Tuning an antibody against a bacterial carboxymuconolactone decarboxylase-like protein

The surface this antibody covers is mostly helical and rich in charge, with glutamates, aspartates and arginines set among a few leucine and alanine side chains. It belongs to a bacterial carboxymuconolactone decarboxylase-like domain-containing protein. The binder is an Fv, made of heavy and light variable domains. All structures and effects on binding described here come from computation, not from measurement.

Target sequence: MDERMKELFAIGASAAVNCHPCIEHHLAECDRLGIDRAQVKAAAEVGLMVNRGAAAKTRDKLDALLGKAESRTGGASSCGCSS

Starting design: VH: EVQLQESGPSLVKPSQTLSLTCSVTGDSVSTRLWSWIRKFPGNKLEYMGYIYFHGKTVYHPSLKSRISITRDTSKNQYYLQLNSVTTEDTATYYCARGAYNYWGQGTSVTVSS VL: DIVLTQSPATLSVTPGDSVSLSCRASQSVGNNLHWYQQKSHESPRLLIKYTSELMSGIPSRFSGSGSGTDFTLSINSVETEDFGMYFCQQNGKKPYTFGGGTKLEIK

Co-folded model of the target and the binder:
Amino acid sequence: MDERMKELFAIGASAAVNCHPCIEHHLAECDRLGIDRAQVKAAAEVGLMVNRGAAAKTRDKLDALLGKAESRTGGASSCGCSS
Amino acid sequence: EVQLQESGPSLVKPSQTLSLTCSVTGDSVSTRLWSWIRKFPGNKLEYMGYIYFHGKTVYHPSLKSRISITRDTSKNQYYLQLNSVTTEDTATYYCARGAYNYWGQGTSVTVSS
Amino acid sequence: DIVLTQSPATLSVTPGDSVSLSCRASQSVGNNLHWYQQKSHESPRLLIKYTSELMSGIPSRFSGSGSGTDFTLSINSVETEDFGMYFCQQNGKKPYTFGGGTKLEIK
Repeated sequence: MDERMKELFAIGASAAVNCHPCIEHHLAECDRLGIDRAQVKAAAEVGLMVNRGAAAKTRDKLDALLGKAESRTGGASSCGCSS
Repeated sequence: EVQLQESGPSLVKPSQTLSLTCSVTGDSVSTRLWSWIRKFPGNKLEYMGYIYFHGKTVYHPSLKSRISITRDTSKNQYYLQLNSVTTEDTATYYCARGAYNYWGQGTSVTVSS
Repeated sequence: DIVLTQSPATLSVTPGDSVSLSCRASQSVGNNLHWYQQKSHESPRLLIKYTSELMSGIPSRFSGSGSGTDFTLSINSVETEDFGMYFCQQNGKKPYTFGGGTKLEIK
């Protein structure tokens, strides 16, 4: 695997799991490798997208087990999201 | 547009400390990676070291005991300090950003008594 | 340290000639080999990154090839602005090192 591709995957993975020290380390590696910052930002956004999906699923799981929907977006459809 | 400009003395005596400044415009020295590279007489290039955006430095092993790279983010400058110079440190010194597609013009330094 | 050996040290050619410059690494650097041009009184300019990736704004007559330890910079039909020094550089293993350079000069 190309070292640049490895570091772009690592940035995405680091963003997906909220590892700030990982983000700093891999951003430094991206700079060392001369990766365009637009590409780094795009890889990070993919990771953040995965993170948002995972967080939503965790919320669904907690709601199913605890039976509580006092979250802002709990109960899925009652928050006015369609407006 | 990113621009880098080296400044400092052109003549330094043996055993003294060489101090150079790189002034940066168009980007911040608190981001990315900033390096010092030198070119000896005879066209040999040597990668001296660099400072990362978070302040960590990496130095060429042969220089580690006498090199220091620092920065001043308020002036948007970073610096090279090379202690105990000899005539073998005579070179053109360059500052550069990142993947080395932004280089300063270079400054010639002669070490001579 | 990884030693990059460039050959020939000097290459004398006439504009219009096609040339190849060699860079050999003492250990494998994968594709982490880059080519710079330095003309008189100028700073080095990155021509090719990662063995074969031509930088934006560099004429298509330049190309790179190789892998591991054996790398080549090719110039198809040398033009007068191409004369100068050419360096290879590796960032596959620390410390990062440069080759000794090849001088391309007019015959």

Residues are numbered sequentially along each chain, not by an antibody scheme, and binder residues are marked heavy or light. In the starting model, the second heavy loop, CDR-H2, lies against target Glu24, Leu27 and Ala28, while the light chain reaches target Asp2, Glu3, Arg4, Arg32 and Leu33. Each mutant is made from the best design so far and compared with it.

What happens when heavy R32P is paired with light N91H? Heavy Arg32, in CDR-H1, rests against target Arg37 despite their like charges, and light Asn91, in CDR-L3, makes a backbone hydrogen bond to target Arg32. The mutant is predicted to bind worse and is set aside. The model cannot place it reliably, so its contacts are unknown. Proline may distort its loop, or histidine may crowd its neighbours, but neither change can be blamed separately.

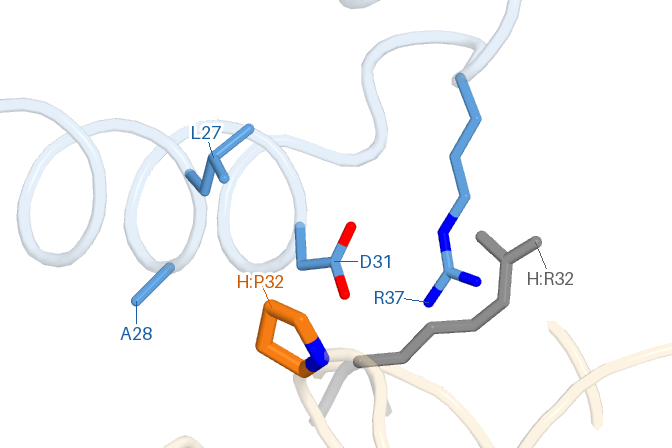
Heavy R32P is shown near target Leu27, Ala28, Asp31 and Arg37, with the old side chain gray, the new one orange and target residues blue. Here and below, any dashes link polar atoms that lie close in one sampled model; the discussion ignores those that don't recur across predictions.

How does heavy H54V fare? Heavy His54, in CDR-H2, only grazes target Glu24 and Ala28. The mutant comes out behind in the prediction, and the starting design stands. No dependable arrangement of the complex emerges. Valine branches close to the backbone, which may be awkward at this point in the loop.

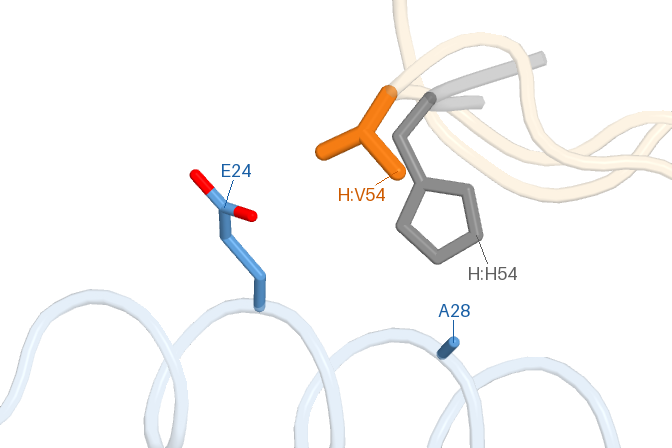
Heavy H54V is shown with target Glu24 and Ala28.

What does an added hydroxyl do in heavy F53Y? Heavy Phe53, also in CDR-H2, lays its ring across target Glu24, Leu27 and Ala28. Predicted affinity falls, so the change is dropped. The mutant's position on the target is uncertain, but a plausible cost is pushing a polar group against a largely nonpolar patch without a hydrogen-bonding partner.

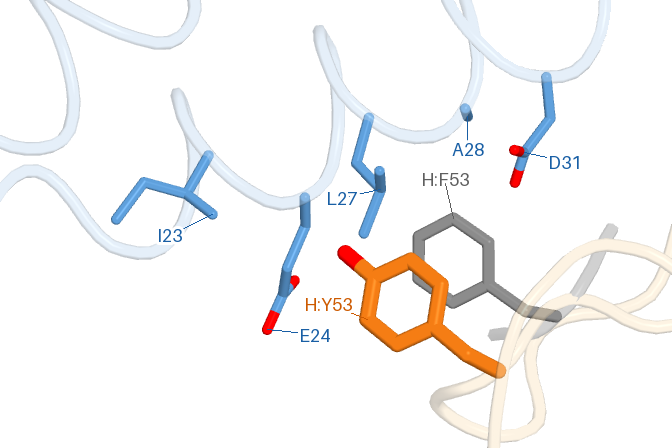
Heavy F53Y is shown with target Ile23, Glu24, Leu27, Ala28 and Asp31.

What comes of adding a side chain with light G92L? Light Gly92, in CDR-L3, has no lasting contact with the target. The modelled interaction gets stronger, and the change is carried forward. The new leucine leans against target Glu3. Glutamate has a nonpolar stem beneath its charged tip, and leucine probably covers surface there that glycine cannot reach.

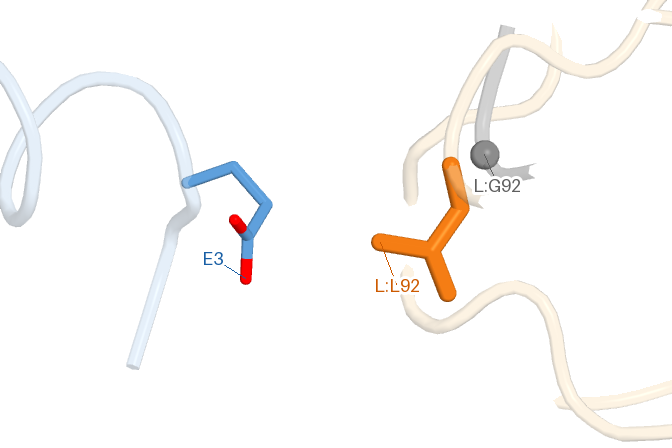
Light G92L is shown beside target Glu3.

What if heavy F53P puts a proline into CDR-H2? It replaces the aromatic ring that covers target Glu24, Leu27 and Ala28. This mutant is inferior by the score and is not kept. The model offers no trustworthy view of its contacts. Proline has less surface and restricts the backbone, which may suit the loop poorly with its present neighbours.

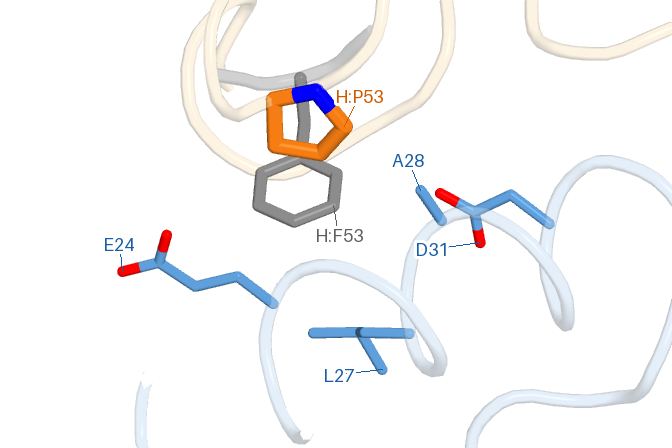
Heavy F53P is shown with target Glu24, Leu27, Ala28 and Asp31.

How does the interface respond to light N31L? Light Asn31, in CDR-L1, forms a hydrogen bond with target Asp2. The mutant is predicted to bind worse, and asparagine stays. Although the new complex is poorly defined, a leucine side chain cannot donate a hydrogen bond, so the aspartate probably loses a partner.

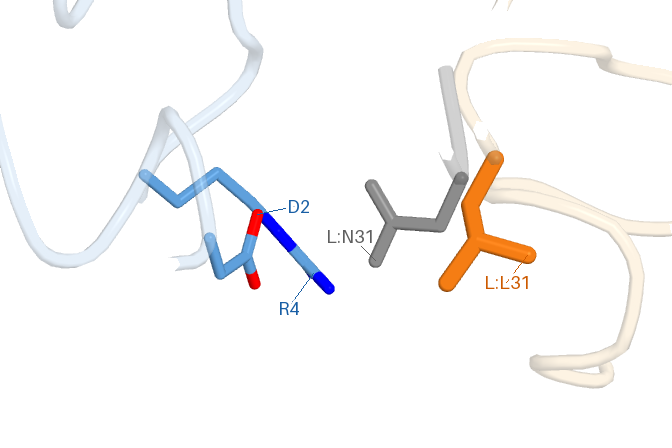
Light N31L is shown with target Asp2 and Arg4.

What is the effect of heavy H54A? In the best design so far, heavy His54 sits against target Glu24. Predicted affinity rises, and the change joins light G92L. The alanine makes no steady contact itself, but contacts appear in CDR-H1: heavy Thr31 gains a backbone hydrogen bond to target Arg37, while heavy Leu33 meets target Ala28 and makes a backbone hydrogen bond to target Asp31. A small side chain may let the heavy loops settle closer, in a way that histidine and the branched valine do not.

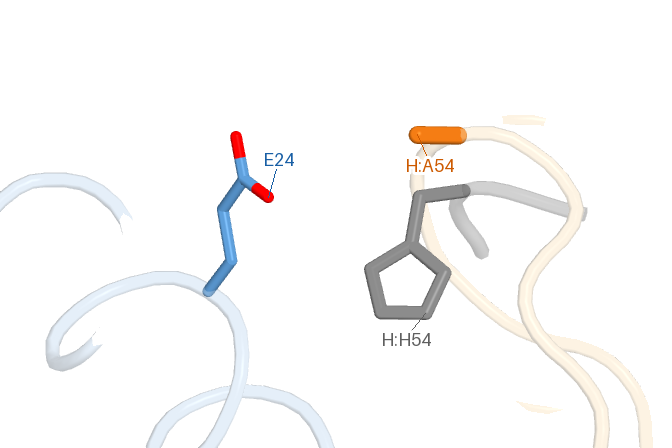
Heavy H54A is shown beside target Glu24.

What follows from combining heavy G98E with light Y50I? Heavy Gly98, in CDR-H3, lightly brushes target Asp31 and Arg32. Light Tyr50, in CDR-L2, lies against target Arg4 and hydrogen bonds to the backbone of target Leu33. The pair comes out far behind in the prediction and is discarded, with no reliable structure to inspect. Isoleucine cannot supply the tyrosine's hydrogen bond, and glutamate brings bulk and negative charge near target Asp31. Either or both could be responsible.

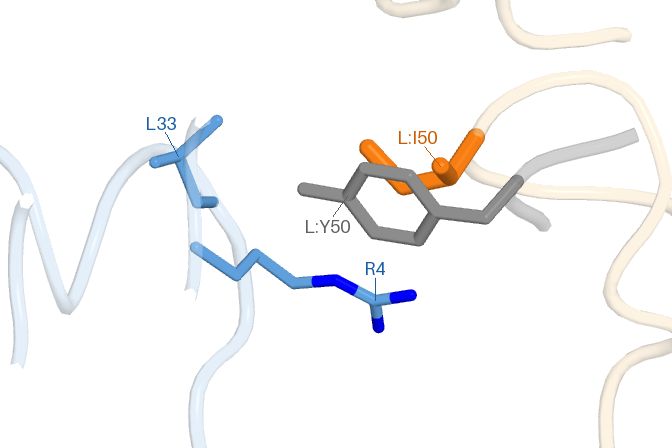
Light Y50I is shown with target Arg4 and Leu33.

How does heavy F53P behave now that heavy Ala54 is next door? The change again removes the ring that lies over target Glu24, Leu27 and Ala28. The modelled interaction gets much weaker, so the best design so far is unchanged. The antibody finds no convincing placement. Shrinking heavy position 54 is apparently not enough to accommodate proline beside it.

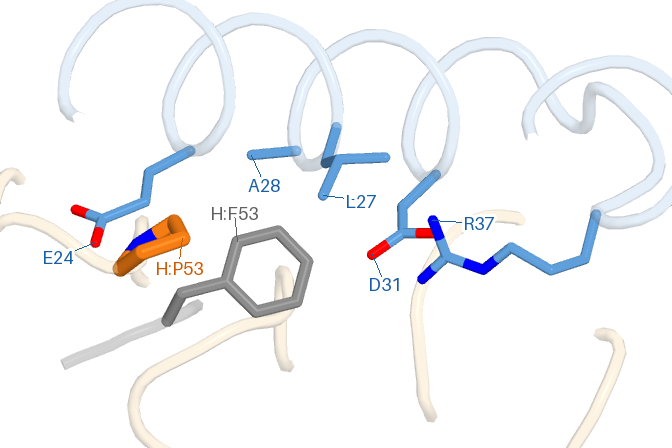
Heavy F53P is shown among target Glu24, Leu27, Ala28, Asp31 and Arg37.

What does a polar residue of similar size do in light L92N? Light Leu92 is in contact with target Glu3. Predicted affinity falls sharply, and leucine is retained. The mutant's contacts cannot be read with confidence. Since leucine outperforms both glycine and asparagine, the position seems to need nonpolar surface as well as reach.

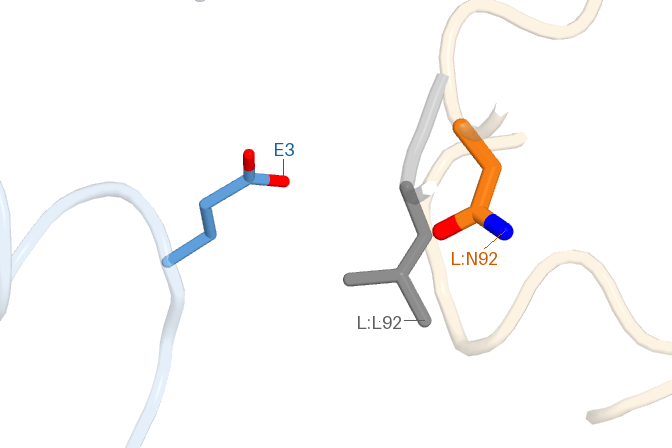
Light L92N is shown beside target Glu3.

What happens when heavy A99G removes a methyl group from CDR-H3? Heavy Ala99 shares a backbone-to-backbone hydrogen bond with target Asp31. The mutant is superior by the score and becomes the best design so far. Glycine keeps that bond, while a salt bridge between heavy Arg32 and target Asp31 disappears, so the contacts do not explain the gain. Glycine may simply let the backbone hold its position with less strain.

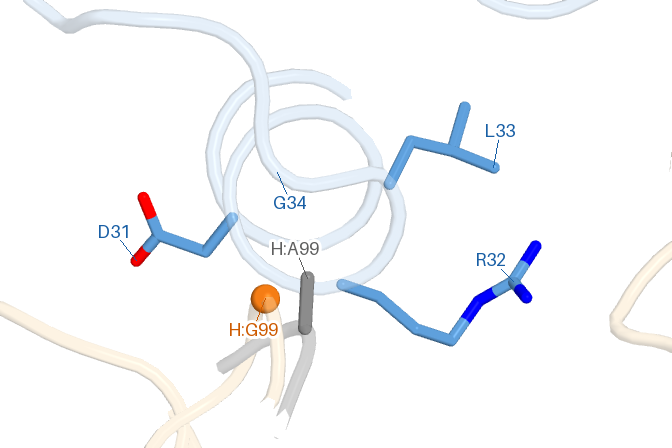
Heavy A99G is shown with target Asp31, Arg32, Leu33 and Gly34.

How does trading a ring for a charge work out in light Y96E? Light Tyr96, in CDR-L3, both touches target Arg32 and hydrogen bonds to it. The mutant is predicted to bind better, and the change is kept. Glutamate stays against that arginine and now forms a salt bridge with it. Light Lys94 also gains a salt bridge to target Glu29 and comes up against target Arg32 despite their like charges, while light Asn32 stops resting on target Glu3. The likely benefit is a network of complementary charges, with the new acid easing the lysine's approach.

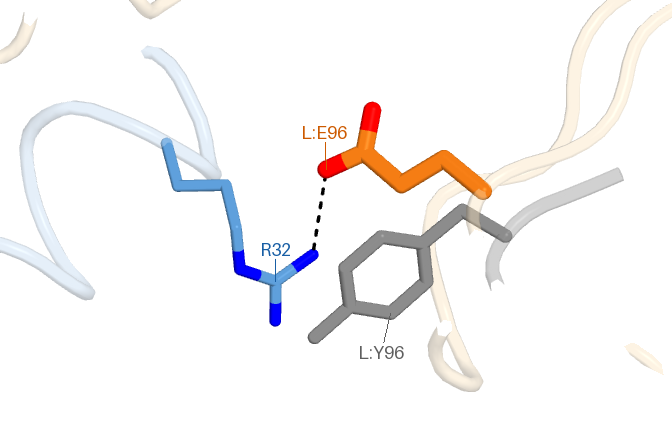
Light Y96E is shown beside target Arg32.

What does a positive charge bring in heavy N101K? Heavy Asn101, in CDR-H3, has no consistent partner on the target. Predicted affinity stays about the same, and the change is not adopted. Lysine finds no partner either, probably because the position lies too far from the target.

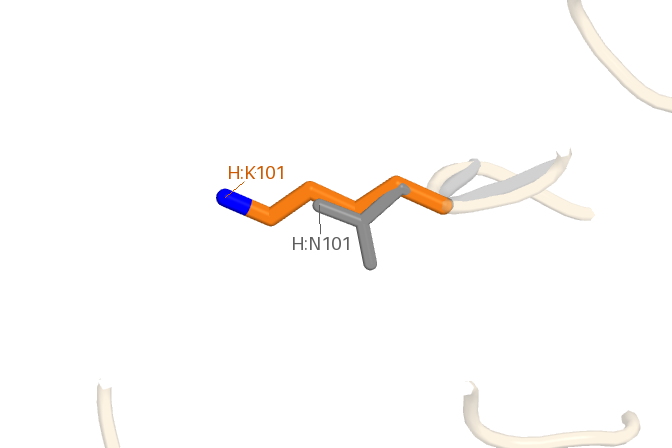
Heavy N101K is shown with no target residue close enough to draw.

What if heavy Y52T and heavy F53P are made together? In CDR-H2, heavy Tyr52 touches target Ala28, and heavy Phe53 spans target Glu24, Leu27 and Ala28. The double mutant comes out ahead in the prediction, and both changes are carried forward. Threonine keeps the contact with target Ala28, and proline fits against target Leu27 and Ala28. Heavy Ala54 now touches target Glu24, which loses a salt bridge to heavy Lys56.

A smaller neighbour may let the loop adopt a shape that suits proline, which would explain why proline falls behind beside heavy Tyr52. However, threonine is not tested alone, and heavy A99G and light Y96E are also new since the previous proline mutant, so the credit cannot be assigned to one change.

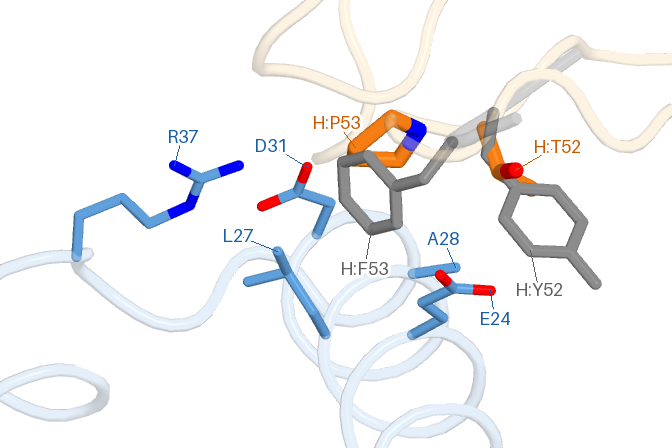
Heavy Y52T and F53P are shown with target Glu24, Leu27, Ala28, Asp31 and Arg37.

What does a larger side chain do in heavy V58Y? Heavy Val58, in CDR-H2, makes no sustained contact with the target. The mutant comes out roughly level in the prediction, so valine stays. Tyrosine does not engage the target either, which suggests that the added bulk lies outside the interface.

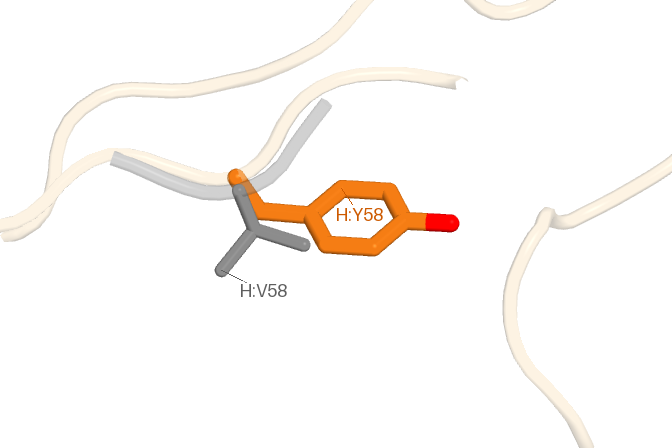
Heavy V58Y is shown with no target residue near enough to draw.

Which design is best overall? It is the one carrying heavy Y52T, F53P, H54A and A99G with light G92L and Y96E. It is predicted to bind far better than the starting design, and its interface is modelled with confidence.

Final design: VH: EVQLQESGPSLVKPSQTLSLTCSVTGDSVSTRLWSWIRKFPGNKLEYMGYITPAGKTVYHPSLKSRISITRDTSKNQYYLQLNSVTTEDTATYYCARGGYNYWGQGTSVTVSS VL: DIVLTQSPATLSVTPGDSVSLSCRASQSVGNNLHWYQQKSHESPRLLIKYTSELMSGIPSRFSGSGSGTDFTLSINSVETEDFGMYFCQQNLKKPETFGGGTKLEIK

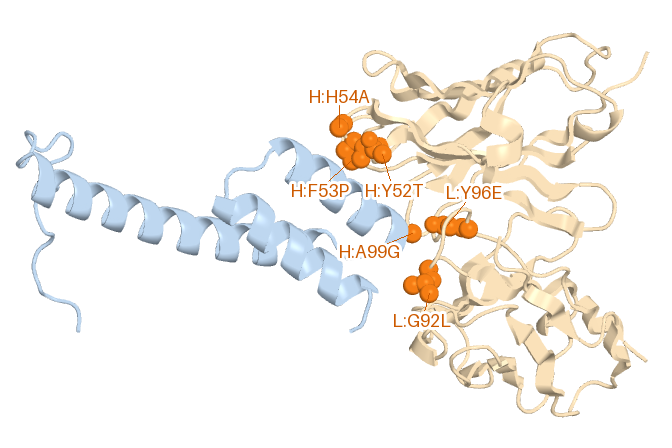
The whole final complex is shown with the target pale blue, the binder pale orange and the side chains that differ from the start as orange spheres.

What, then, does this target want from a binder? On the light chain, the predictions favor complementary charges: Glu96 for target Arg32, Lys94 for target Glu29 and Glu53 for target Arg4, although only the first is tested directly. They also favor a nonpolar light Leu92 against target Glu3. Hydrogen bonds complete this side, from light Asn31 to target Asp2, light Tyr50 to the backbone of target Leu33, and the backbone of light Asn91 to target Arg32.

On the heavy chain, the predictions favor compact residues along the helix bearing target Glu24, Leu27 and Ala28, namely heavy Thr52 and Pro53 as a pair, followed by Ala54. Heavy Gly99 and Leu33 hold target Asp31 through backbone hydrogen bonds, and heavy Thr31 does the same for target Arg37.

The predictions disfavor valine at heavy 54, tyrosine or proline at heavy 53 in the designs that keep heavy Tyr52, leucine at light 31 and asparagine at light 92. They also disfavor heavy R32P with light N91H, and especially heavy G98E with light Y50I. Adding bulk at heavy 58 or charge at heavy 101, away from the target, makes little computed difference.